User: The only tryptophan of this DUF86 domain-containing protein from Cyanobacteriota lies in a mostly helical site. What does an antibody Fv need to bind there?

Target: MNRDNEIILDLVRASRLILQFTEDLELNTFSTDLKTQSSVLYQIVIIGEAVNRLSPEFAKTYPQIPINAIRGMRNRVVHQYKEVDIAILWEVIQTSIPALLNQIEPLIPPETP

Starting design: VH: EVQLVESGGGLVQPGGSLRLSCAASGFTFSLHAMNWVRQAPGKGLEWVGEIKRLFGVLTTHYAESVKGRFTISRDDSKNSLYLQMNSLKTEDTAVYYCARFDYYVRKNQPDDYTFRPWGQGTTVTVSS VL: DIVMTQTPLSLSVTPGQPASISCKSSQSFSSKDRLRFINWVLQKPGQSPQRLIYEVSNRVSGVPDRFSGSGSGTDFTLKISRVEAEDVGVYYCMQRLPPPTFGQGTKLEIK

Expert: Comparing mutants gives clues, though every structure and outcome here is computed rather than measured. Numbering runs sequentially along each chain. Binder residues carry VH or VL, and unmarked ones, like Trp90, are the target's.

User: Is VH L54M, in CDR-H2, expected to increase affinity?

Expert: Yes, a large increase is expected. VH Leu54 rests against Pro66, Ser96 and Ala99. Methionine keeps Pro66 and Ala99 and trades Ser96 for Leu100 and Gln103, so its longer, flexible chain probably fits this largely nonpolar patch better. The swap is kept.

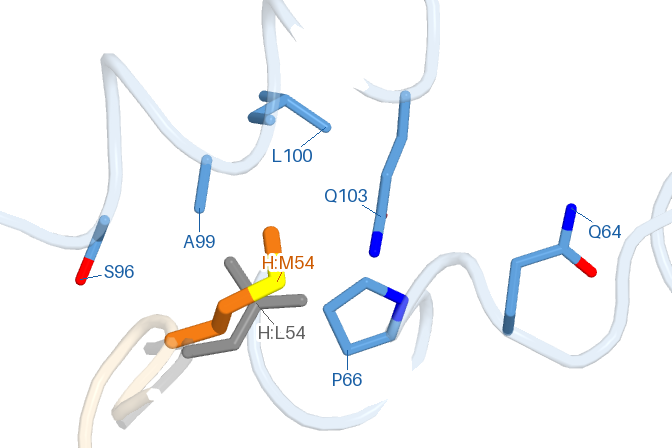
VH L54M near Pro66, Ala99 and Leu100, with the old side chain gray, the new one orange and target residues blue. These views use one predicted model apiece and draw its polar contacts as dashes; the description keeps to bonds found in a majority of the models.

User: Is weaker binding predicted for VH F55L, next door?

Expert: Yes, much weaker binding is predicted. VH Phe55 nestles among Ala69, Ile70, Met73, Val92, Ile97 and Leu100, and its backbone hydrogen-bonds to Ser96. The mutant cannot be placed reliably. Leucine is also hydrophobic, so this pocket seems to need the larger, flat ring.

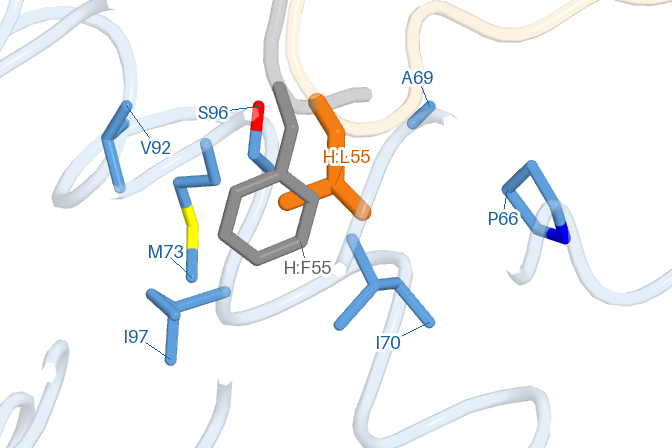
VH F55L with Ile70, Met73 and Ile97.

User: Should VH F55D/Y104P with VL D33P be considered a gain-of-binding mutant?

Expert: No, it is predicted to lose heavily, and no dependable binding mode emerges. It puts a charge in place of VH Phe55, removes the CDR-H3 ring lying against Leu19 and Pro98, and takes away the CDR-L1 carboxylate paired with Arg16. Any of these could hurt.

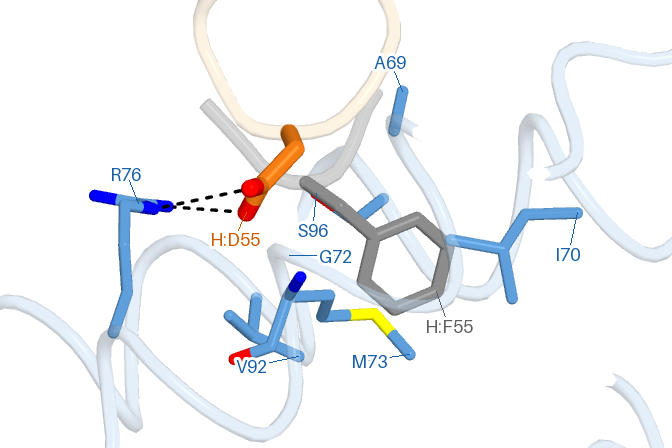
VH F55D with Ile70, Met73 and Arg76.

User: Does VH K52M/Y104D outperform the best design so far?

Expert: No, it underperforms in the prediction. VH Lys52 touches Ala99, whereas methionine meets Gln103. VH Asp104 only grazes Asn102, giving up the tyrosine's packing with Leu19 and Pro98. The binder shifts, and VH Leu31 loses Glu91 and Thr95. Aspartate plausibly suits that nonpolar patch poorly, but neither swap is isolated.

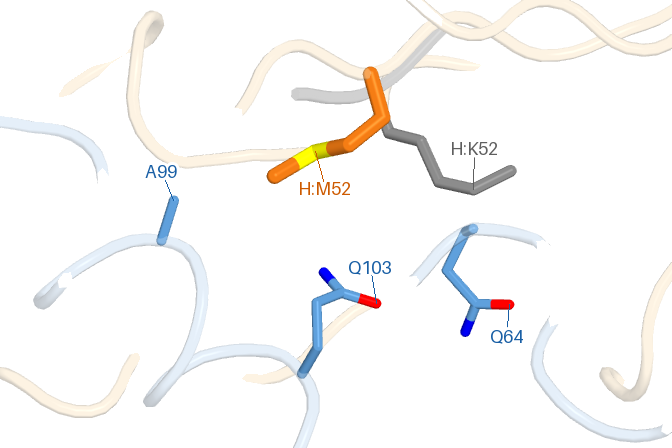
VH K52M near Ala99 and Gln103, with the old binder laid onto the new pose.

User: Would VH R106W, in CDR-H3, be preferred for engaging the target?

Expert: No, the best design so far is predicted to bind far better. VH Arg106 hydrogen-bonds to Gln94 and to both the side chain and backbone of Thr22. The mutant's placement is uncertain, but a rigid indole with a single donor probably cannot replace that network.

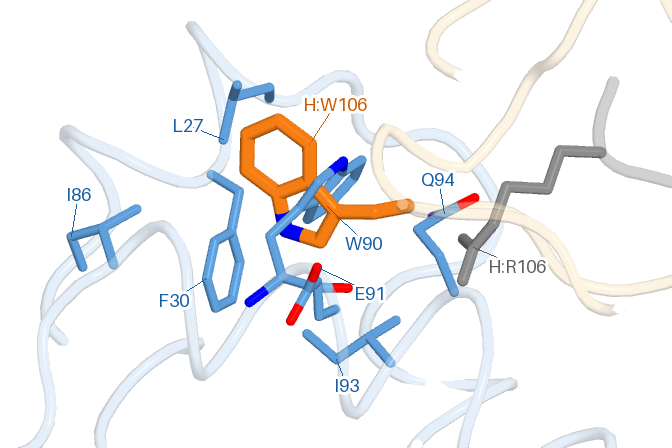
VH R106W laid onto the earlier pose, near Trp90, Ile93 and Gln94.

User: What would you expect VL L97I/P98G, in CDR-L3, to do to binding?

Expert: I would expect it to strengthen binding greatly. VL Ile97 touches Pro106 just as leucine does. VL Pro98 merely leans on Asn102, while glycine makes a backbone hydrogen bond to it. Replacing proline frees an amide and loosens the loop, which may explain the gain, although the isoleucine could contribute. Both swaps carry forward.

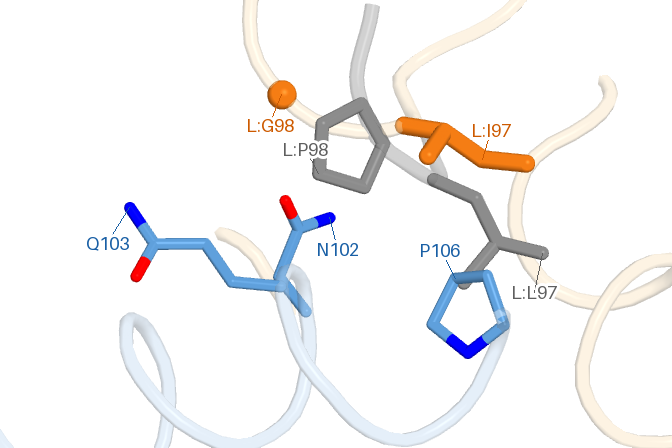
VL L97I/P98G with Asn102, Gln103 and Pro106.

User: Is VH K107N with VL I97Q/G98H expected to raise affinity?

Expert: No, a large decrease is expected. The salt bridge from VH Lys107 to Asp24 disappears, as do the packing of VL Ile97 against Pro106 and the bond from VL Gly98 to Asn102. None of the replacements finds a lasting partner, and the blame cannot be divided among them.

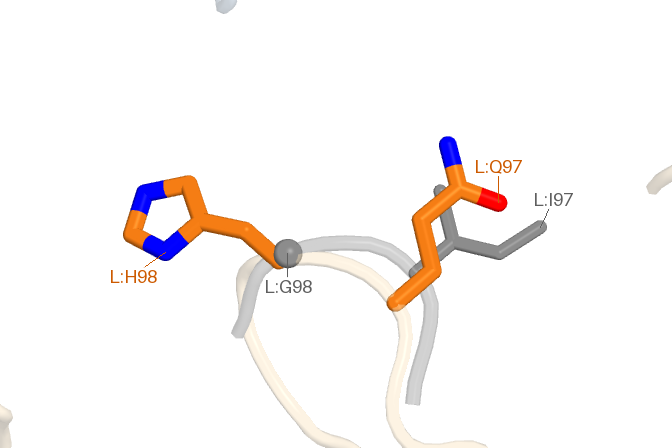
VL I97Q/G98H, with the old binder laid onto the new pose.

User: Is the VH K52V mutant expected to bind less well?

Expert: No, comparable binding is expected. The CDR-H2 lysine lies against Ala99, while valine just brushes Thr95 and Ala99. The lysine has no salt bridge to the target, which may be why its charge is dispensable. The lysine stays.

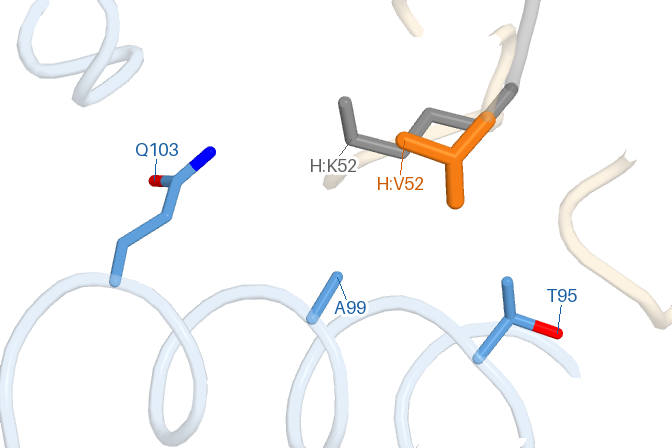
VH K52V with Thr95, Ala99 and Gln103.

User: Does VH F55R with VL D33N/R96Y count as a gain-of-binding mutant?

Expert: No, a severe loss is predicted, with no trustworthy pose. Arginine brings charge to the position that fills the hydrophobic pocket, and VL Asn33 cannot form a salt bridge with Arg16. VL Arg96 bonds to Asn102 through its backbone, so the tyrosine's effect is harder to judge. Losing VH Phe55 may be enough, given the leucine mutant.

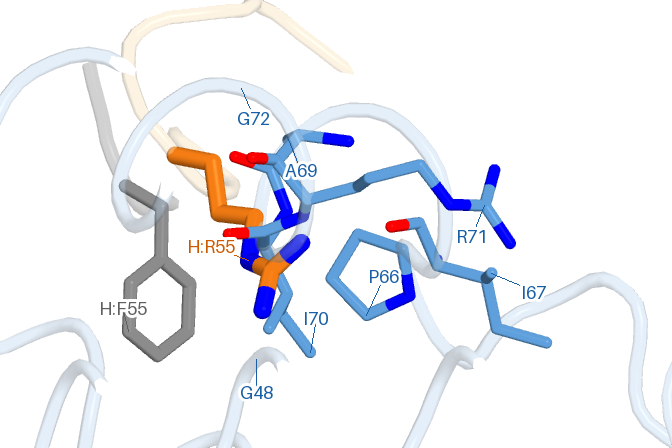
VH F55R laid onto the earlier pose, near Pro66, Ala69 and Ile70.

User: Is it correct that VL R36N, in CDR-L1, outperforms the best design so far?

Expert: No, predicted performance is on par. VL Arg36 pairs with Glu105 but also sits near the positive Arg16, while asparagine makes no persistent contact. Losing an attraction and a repulsion together may cancel out. The arginine stays.

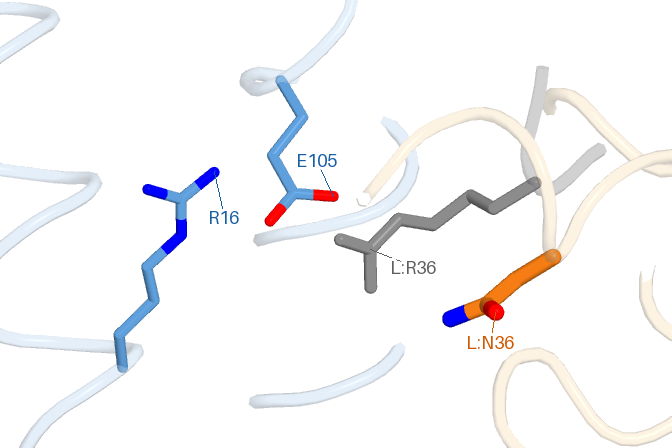
VL R36N with Arg16 and Glu105.

User: Would the neighbouring VL F37L be preferred?

Expert: No, the best design so far is modelled to bind better. VL Phe37 covers Asn102 and Pro106, and leucine holds neither. The bond from VL Gly98 to Asn102 also goes, suggesting that the ring helps seat the adjacent loop.

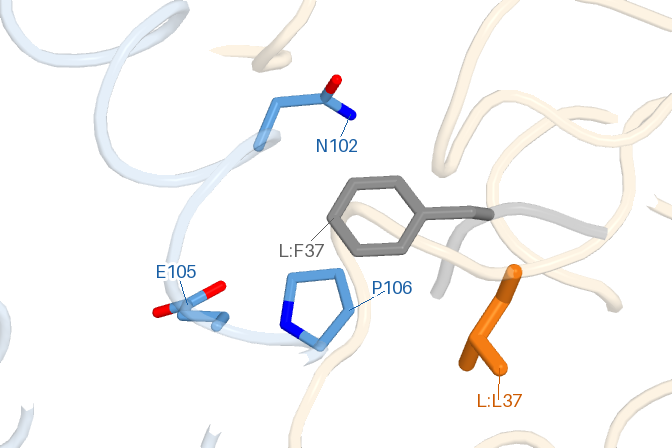
VL F37L with Asn102, Glu105 and Pro106.

User: What would you expect from VH L31E/R53H with VL R96N?

Expert: Much weaker binding is expected. In CDR-H1, VH Leu31 touches Trp90, Glu91 and Gln94, and glutamate retains only Gln94 of these. VH Arg53 rests on Glu91, which histidine scarcely reaches. The backbone bonds from VH position 31 to Thr95 and VL position 96 to Asn102 survive. Adding negative charge and removing positive charge near Glu91 is a plausible cause, though no swap is tested alone.

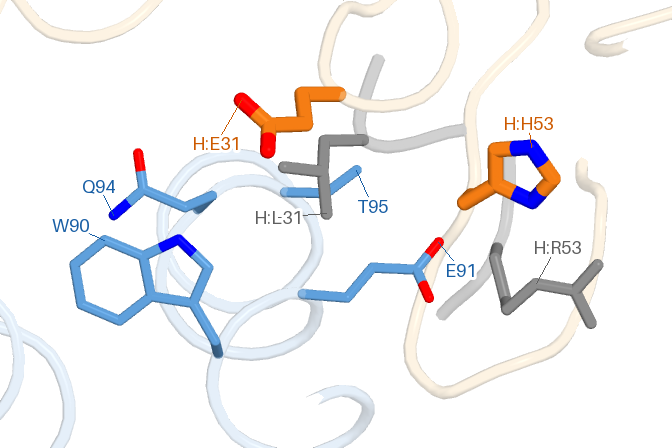
VH L31E/R53H with Trp90, Glu91, Gln94 and Thr95.

User: Is VH K52V with VL F37Y/I97L expected to increase affinity?

Expert: Yes, an increase is expected. VL Tyr37 exchanges the phenylalanine's contacts with Asn102 and Pro106 for packing and a hydrogen bond with Glu105. VL position 97, leucine again, moves from Pro106 to Glu105, and VH Val52 keeps Ala99. Since VH K52V alone is neutral, the VL swaps probably matter more, perhaps through the new hydroxyl. All three carry forward.

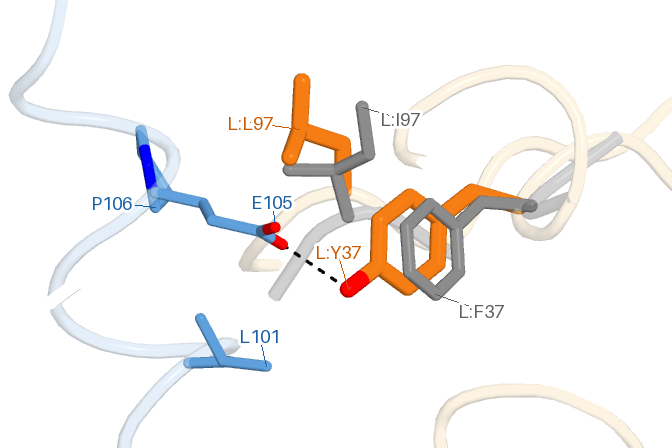
VL F37Y/I97L near Glu105 and Pro106, with the old binder laid onto the new pose.

User: Is weaker binding predicted for VH L31F with VL D33Y?

Expert: No, similar binding is predicted. VH Phe31 adds Trp90 to the leucine's contacts with Glu91 and Thr95. VL Tyr33 still lies against Arg16 but gives up the salt bridge, and VH Arg106 loses its hydrogen bonds to Ile93 and Gln94. Gains and losses may balance, and neither swap is kept.

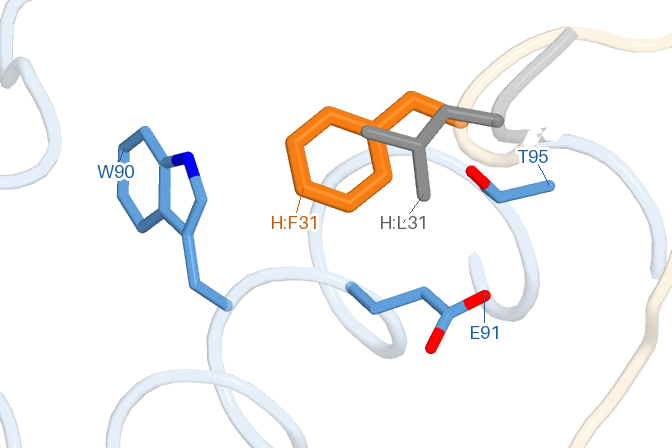
VH L31F with Trp90, Glu91 and Thr95.

User: Which design ranks highest overall?

Expert: The one carrying VH K52V/L54M and VL F37Y/P98G. It is predicted to bind far better than the start, and its interface is modelled with confidence.

Final design: VH: EVQLVESGGGLVQPGGSLRLSCAASGFTFSLHAMNWVRQAPGKGLEWVGEIVRMFGVLTTHYAESVKGRFTISRDDSKNSLYLQMNSLKTEDTAVYYCARFDYYVRKNQPDDYTFRPWGQGTTVTVSS VL: DIVMTQTPLSLSVTPGQPASISCKSSQSFSSKDRLRYINWVLQKPGQSPQRLIYEVSNRVSGVPDRFSGSGSGTDFTLKISRVEAEDVGVYYCMQRLGPPTFGQGTKLEIK

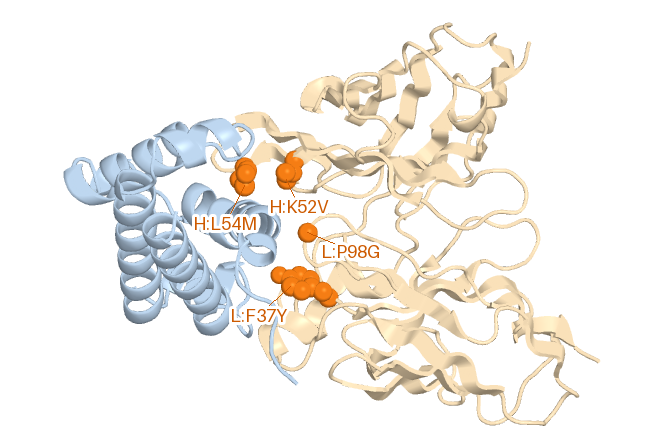
The final complex, with the target pale blue, the binder pale orange and side chains that differ from the start as orange spheres.

User: What does this target want from a binder?

Expert: The predictions favor a hydrophobic CDR-H2, with VH Phe55 in the pocket around Ile70 and Met73, and VH Met54 stretching from Pro66 to Leu100. In CDR-H3 they favor VH Arg106 donating hydrogen bonds around Gln94. Support for VH Tyr104 on Leu19 and VH Lys107 near Asp24 comes only from combined swaps.

On the light chain, they favor an aromatic ring at VL position 37, with tyrosine reaching Glu105 in the best combination, and VL Gly98 offering its backbone to Asn102. The charges of VH Lys52 and VL Arg36 appear optional.

They argue against leucine at VH position 55 or VL position 37, and against tryptophan at VH position 106. Less directly, they also disfavor charge at VH position 55, acidic residues at VH positions 31 and 104, and polar replacements at VL positions 97 and 98.